Student: An exposed phenylalanine sits on a short helical turn of our target, a cold-shock protein from Clostridia. What suits the surface around it, starting from this 72-residue minibinder?

Target: MSETKCGTVKWFSAKKGYGFVTGEDGEDYFAHFSQIKMEGFKRLSGKQPVQFEVGADENGREIAVNIVPLTTGEEA

Starting binder: EEEEEEEEEEEENELERRIYLKTQRRLMPIIKIIEKLNKSGKINLSIGEMIKILMKLWEILWEKALKEVLSS

Here is the predicted structure of the unmutated complex.
Amino acid sequence: MSETKCGTVKWFSAKKGYGFVTGEDGEDYFAHFSQIKMEGFKRLSGKQPVQFEVGADENGREIAVNIVPLTTGEEA
Amino acid sequence: EEEEEEEEEEEENELERRIYLKTQRRLMPIIKIIEKLNKSGKINLSIGEMIKILMKLWEILWEKALKEVLSS
Repeated sequence: MSETKCGTVKWFSAKKGYGFVTGEDGEDYFAHFSQIKMEGFKRLSGKQPVQFEVGADENGREIAVNIVPLTTGEEA
Repeated sequence: EEEEEEEEEEEENELERRIYLKTQRRLMPIIKIIEKLNKSGKINLSIGEMIKILMKLWEILWEKALKEVLSS
């Protein structure tokens, strides 16, 4: 149902609790820690591969929603 | 101008992790409450509005946690 994209973390600031991910389409999506789907410690690292859905706020800012960190892929 | 210190970054990362974890723990219950109210229709926040609120709370709680860690 939801559109899902893959990308990598561009940067993530622990001090601010947000960062950006770059999708495979080359677009940057705002990534807030509240959208990270993992238990416990929610944090992203630079260059970390992620899967996410695209959302937007009412101003049209593209937001990475339901961000799932990819730990191990088949292509590793 | 940029800070590229390998070993000191490791220790700063540990301090940063403690502050980050403390801040996240305090904000998680608030996030759950907001999500619950939003789902029940008692409030109506878009994802962007929710994130803006959480960003402001994050800054406040981060600064508080930072002071606590540095003061202990």

Tutor: That is the target's Phe33, which meets both binder helices. All structures and outcomes here are computed predictions, plausible but untested by experiment. Each step edits the baseline, meaning the best binder so far.

Student: We begin with p.Lys52Arg + p.Trp62Tyr, in the second helix. Lys52 has no lasting target contact, while Trp62 rests against target Ala14 and Lys15. What happens?

Tutor: The modelled interface improves, making this the baseline. Arg52 grazes target Glu58, and Tyr62 keeps the Lys15 contact. A smaller ring may fit that loop better, but neither edit is tested alone.

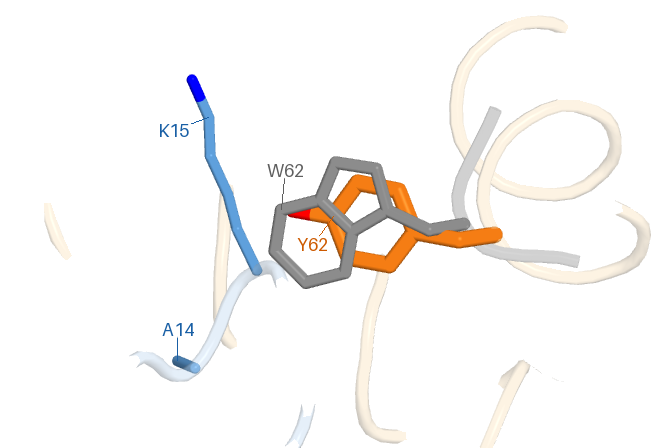
The edit p.Trp62Tyr beside target Ala14 and Lys15, with the old side chain gray, the new one orange and target residues blue. Dashes in these pictures mark polar contacts in a single prediction; the discussion ignores those that don't recur across predictions.

Student: What about p.Leu54Tyr? That second-helix leucine lies against target His32.

Tutor: It is predicted to bind more tightly and is kept. Tyr54 reaches target Ser34 as well as His32. An aromatic ring with a hydroxyl plausibly suits this partly polar patch.

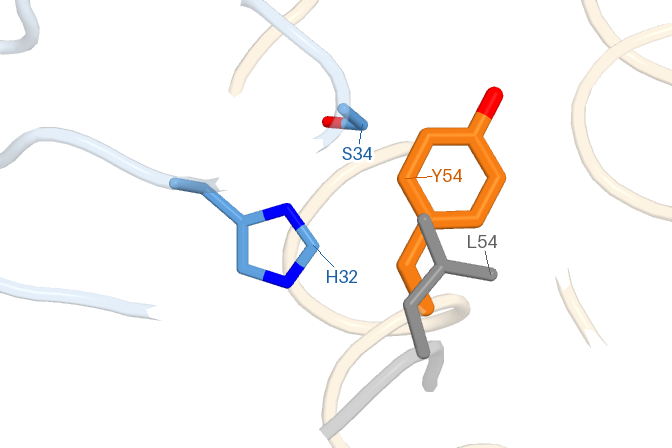
The edit p.Leu54Tyr with target His32 and Ser34.

Student: And p.Arg17Tyr + p.Gly48Asn? Arg17, in the first helix, sits near the similarly charged target Arg43. Gly48, in the second, skims target Ala56, Asp57 and Ile63.

Tutor: The pair underperforms badly in silico and is dropped. The binder cannot be placed reliably, so its contacts are unknown. Asparagine might crowd the target's strands, though the tyrosine could also be responsible.

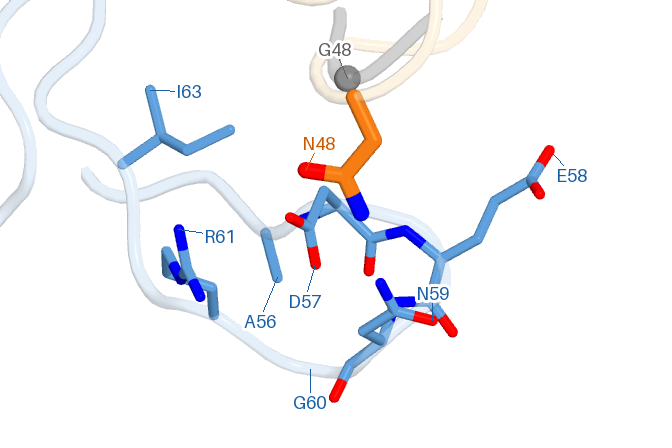
The edit p.Gly48Asn, overlaid on the earlier pose, near target Ala56, Asp57 and Ile63.

Student: Then p.Glu1Ser + p.Glu5Ala, at the binder's N-terminal end, where neither glutamate steadily touches the target?

Tutor: This outperforms the baseline in silico and replaces it. Neither new residue engages the target, so contacts don't explain the gain.

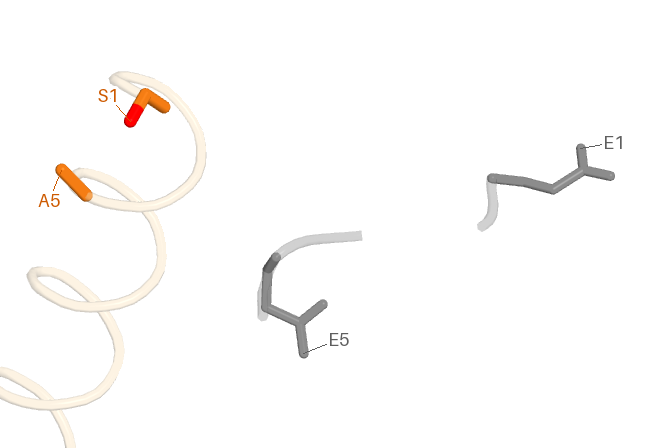
The edits p.Glu1Ser + p.Glu5Ala, with the old binder overlaid on the new pose and no target residue close enough to draw.

Student: How does p.Trp58Asn fare? This second-helix tryptophan hydrogen-bonds to the backbone of target Lys15 and leans on target Lys16 and Phe33.

Tutor: The modelled interaction gets much weaker, so Trp58 stays. Asn58 loses the bond and only brushes Lys16 and Phe33. Tryptophan probably works by combining a hydrogen-bond donor with a broad nonpolar face.

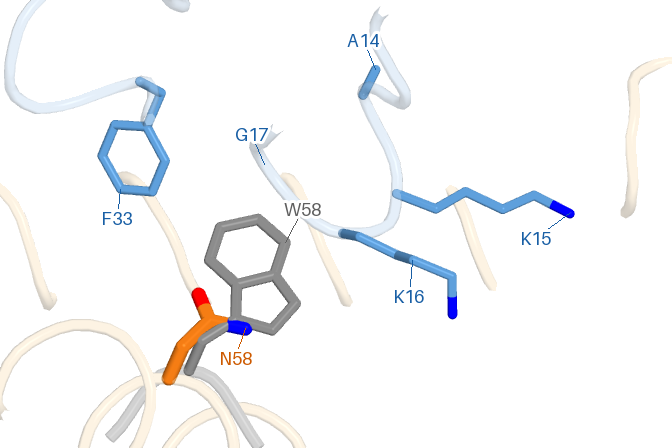
The edit p.Trp58Asn with target Lys15, Lys16 and Phe33.

Student: Suppose it is p.Ile47Leu + p.Trp58Asn. Trp58 has those same partners, and Ile47, early in the second helix, touches target Gln35 and Ile63.

Tutor: Predicted binding is far weaker, and the baseline holds. Leu47 keeps Ile63 but loses Gln35. Asn58 does bond to the target's Lys15 backbone here, suggesting that this bond cannot replace the ring's packing.

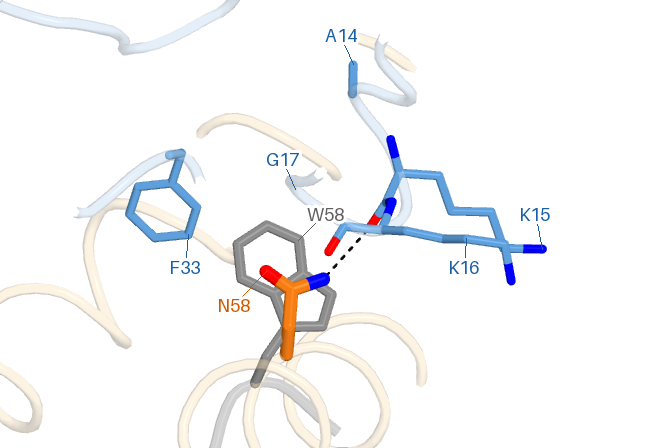
The edit p.Trp58Asn beside target Ala14 through Gly17 and Phe33.

Student: What of p.Arg52Asn? In this baseline, Arg52 forms a salt bridge with target Glu58.

Tutor: Predicted binding is essentially unchanged, and Arg52 is retained. Asn52 makes no lasting contact, so the bridge seems to contribute little, as is common for charges exposed to water.

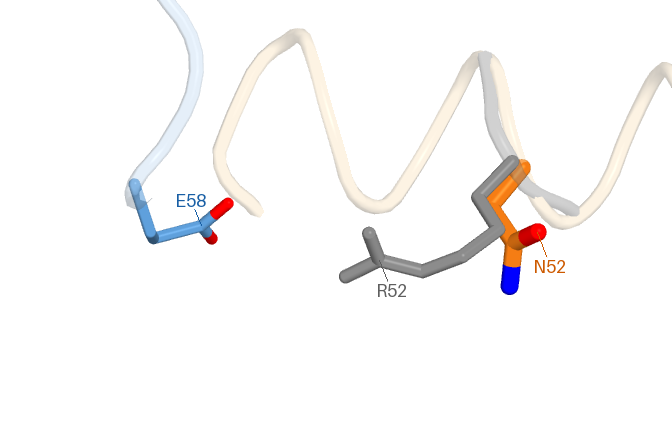
The edit p.Arg52Asn with target Glu58.

Student: In the first helix, Tyr20 nestles against target Ala14, Lys15 and Phe41. What does p.Tyr20Lys do?

Tutor: The modelled interface deteriorates sharply, so tyrosine remains. Lys20 reaches the same partners but brings positive charge near target Arg43. Repulsion and the loss of the ring probably both matter.

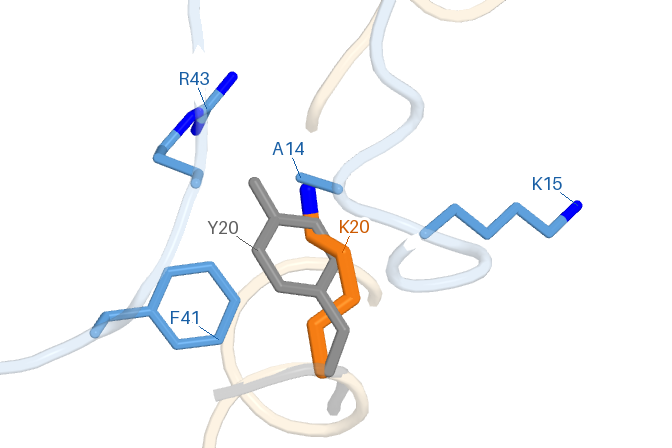
The edit p.Tyr20Lys among target Ala14, Lys15, Phe41 and Arg43.

Student: And p.Arg52Glu + p.Tyr54Glu? Arg52 pairs with target Glu58, while Tyr54 covers target His32 and Ser34.

Tutor: That variant is predicted to bind far more weakly and is discarded. No dependable arrangement emerges. Since losing the bridge was tolerated, likelier causes are repulsion from Glu58 or swapping the tyrosine ring for a charge.

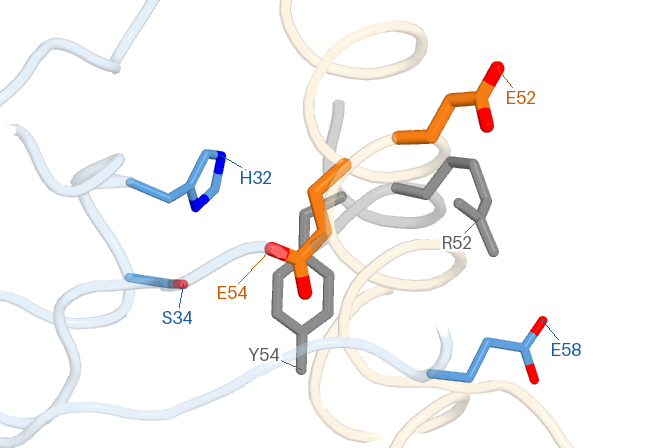
The edits p.Arg52Glu + p.Tyr54Glu with target His32, Ser34 and Glu58.

Student: Consider p.Glu16Gln + p.Ser46Arg. First-helix Glu16 makes a salt bridge with target Lys15, and Ser46, in the binder's loop, just reaches target Glu58.

Tutor: In silico it underperforms by a wide margin, so neither edit is kept. Gln16 loses the bridge, Arg46 only grazes Glu58, and binder Ile31 loses contact with target Ser34. This bridge may matter, but the edits cannot be separated.

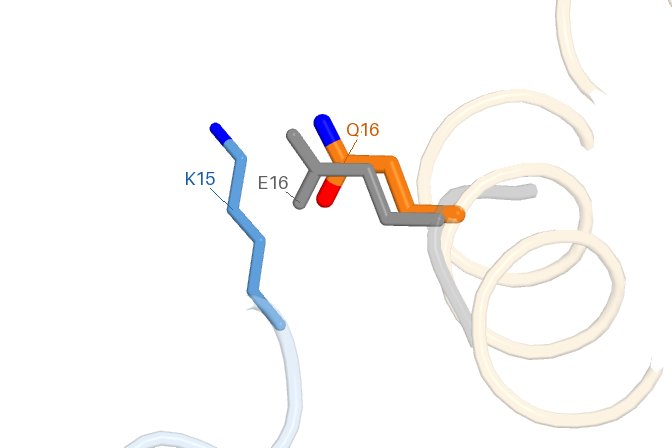
The edit p.Glu16Gln with target Lys15.

Student: What follows from p.Arg17Tyr + p.Ile51Ser? Arg17 neighbours target Arg43, and second-helix Ile51 presses against target His32 and Ile63.

Tutor: A much weaker modelled interaction, leaving the baseline in place. The binder's position is too uncertain to read contacts. Serine may leave a nonpolar patch uncovered, although both variants carrying p.Arg17Tyr fare badly, so that edit is suspect too.

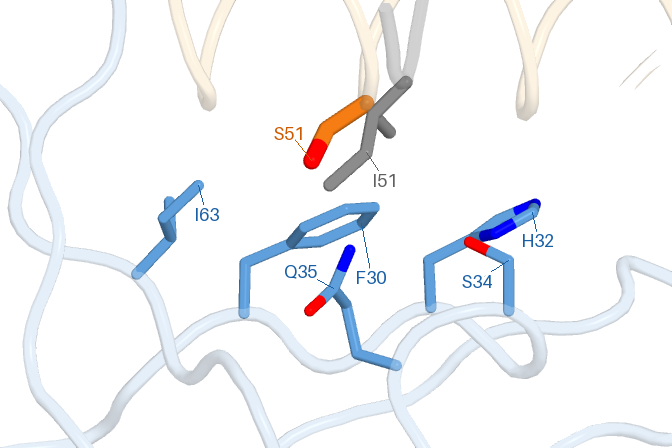
The edit p.Ile51Ser near target Phe30, His32 and Ile63.

Student: How about p.Leu21Arg + p.Pro29Lys, both in the first helix? Leu21 touches target Phe41, while Pro29 has no regular target partner.

Tutor: The modelled interaction gets stronger, and both edits join the baseline. Arg21 still lies against Phe41, and Lys29 makes no steady contact. Arginine can stack on aromatic rings, and removing proline may stabilize the helix; either could explain it.

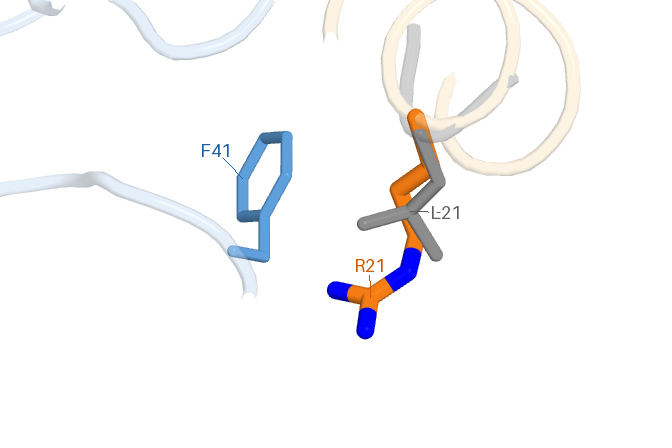
The edit p.Leu21Arg with target Phe41.

Student: And p.Tyr20Leu + p.Ile47Met? Tyr20 still meets target Ala14, Lys15 and Phe41, and Ile47 meets target Gln35.

Tutor: This is predicted to bind more weakly and is set aside. Both replacements keep those partners, so the contacts offer no clear cause. Side-chain shape may matter at either position.

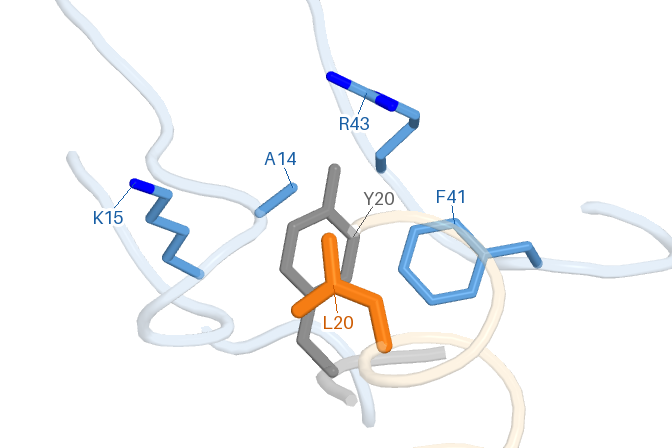
The edit p.Tyr20Leu among target Ala14, Lys15, Phe41 and Arg43.

Student: Take p.Trp58Asn + p.Lys64Arg. Trp58 retains its bond to target Lys15 and its contact with target Lys16 and Phe33. Lys64, further along that helix, has no steady partner.

Tutor: The modelled interface deteriorates, and the baseline stands. Arg64 stays unengaged, while Asn58 bonds to the backbones of Lys15 and Lys16. Even added hydrogen bonding apparently cannot make up for the ring.

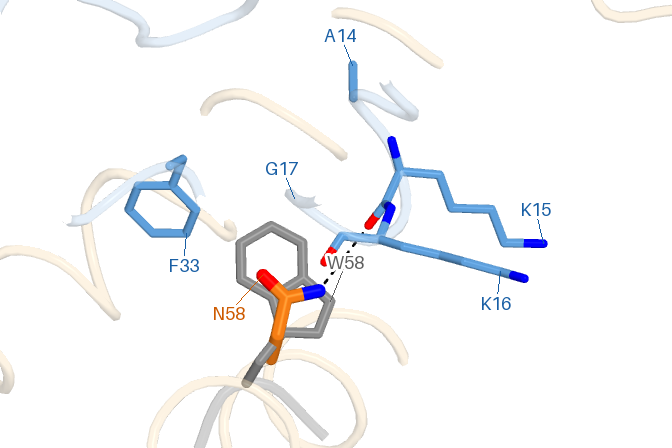
The edit p.Trp58Asn near target Lys15, Lys16 and Phe33.

Student: What about p.Glu9Ala + p.Trp58Asn? Trp58 starts as before, and first-helix Glu9 has no lasting target contact.

Tutor: It underperforms in silico and is not adopted. Ala9 finds no partner, and Asn58 keeps the backbone bond without the packing, which is the likely cost.

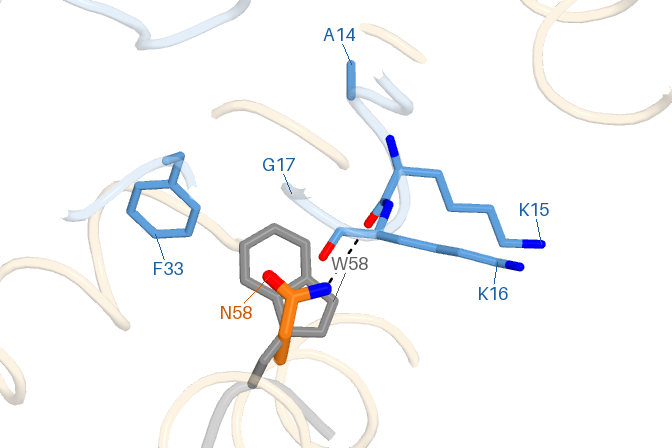
The edit p.Trp58Asn alongside target Lys15, Gly17 and Phe33.

Student: And p.Ile47Leu + p.Trp58Asn on the present baseline, where Ile47 touches target Gln35 and Trp58 has its usual partners?

Tutor: The modelled interaction gets weaker, so neither is carried forward. Leu47 trades Gln35 for target Ile63, and Asn58 keeps just the backbone bond. As in the other paired Asn58 variants, binder Glu16 loses its bridge to target Lys15, perhaps compounding the loss of the ring.

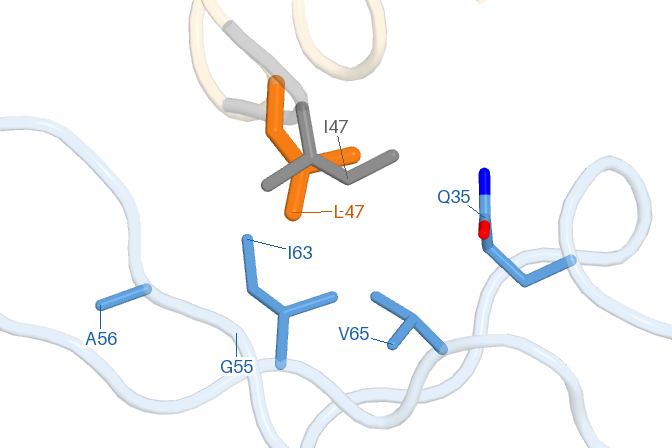
The edit p.Ile47Leu near target Gln35, Ile63 and Val65.

Student: Which design comes out best, and what does this target want?

Tutor: The best carries p.Glu1Ser + p.Glu5Ala + p.Leu21Arg + p.Pro29Lys + p.Lys52Arg + p.Leu54Tyr + p.Trp62Tyr. It far outperforms the start in silico, with a confidently predicted interface.

Final binder: SEEEAEEEEEEENELERRIYRKTQRRLMKIIKIIEKLNKSGKINLSIGEMIRIYMKLWEILYEKALKEVLSS

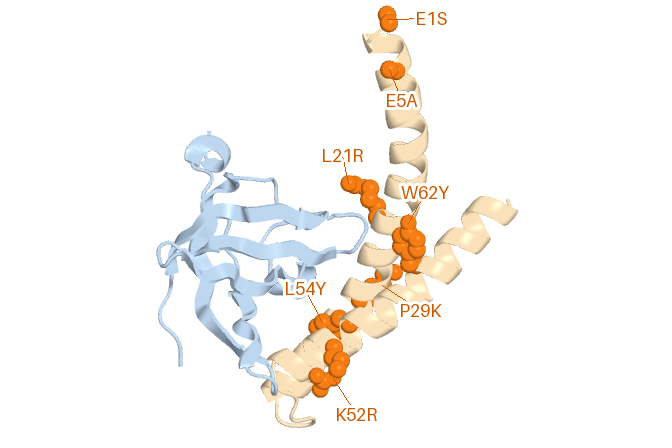
The whole final complex, with the target pale blue, the binder pale orange and side chains that differ from the start as orange spheres.

Tutor: The predictions favor aromatic side chains at three binder positions: Trp58 against target Lys16 and Phe33, Tyr20 against target Ala14, Lys15 and Phe41, and Tyr54 over target His32 and Ser34.

Other contacts are present but not tested individually. The binder's nonpolar Leu27, Met28 and Ile31 surround target Phe33, while its Ile47, Ile51 and Met55 cover target Gln35, His32, Ile63, Tyr18 and Phe30. Binder Gln24 bonds to the backbone of target Lys42, and binder Arg21 rests on target Phe41. Of the binder's salt bridges, that of Glu16 may help, while that of Arg52 looks dispensable.

The predictions argue against trading the tryptophan for a small polar residue, or putting lysine at binder position 20, near target Arg43. More tentatively, they favor keeping binder position 48 small, 51 nonpolar and 54 uncharged, and avoiding tyrosine at 17.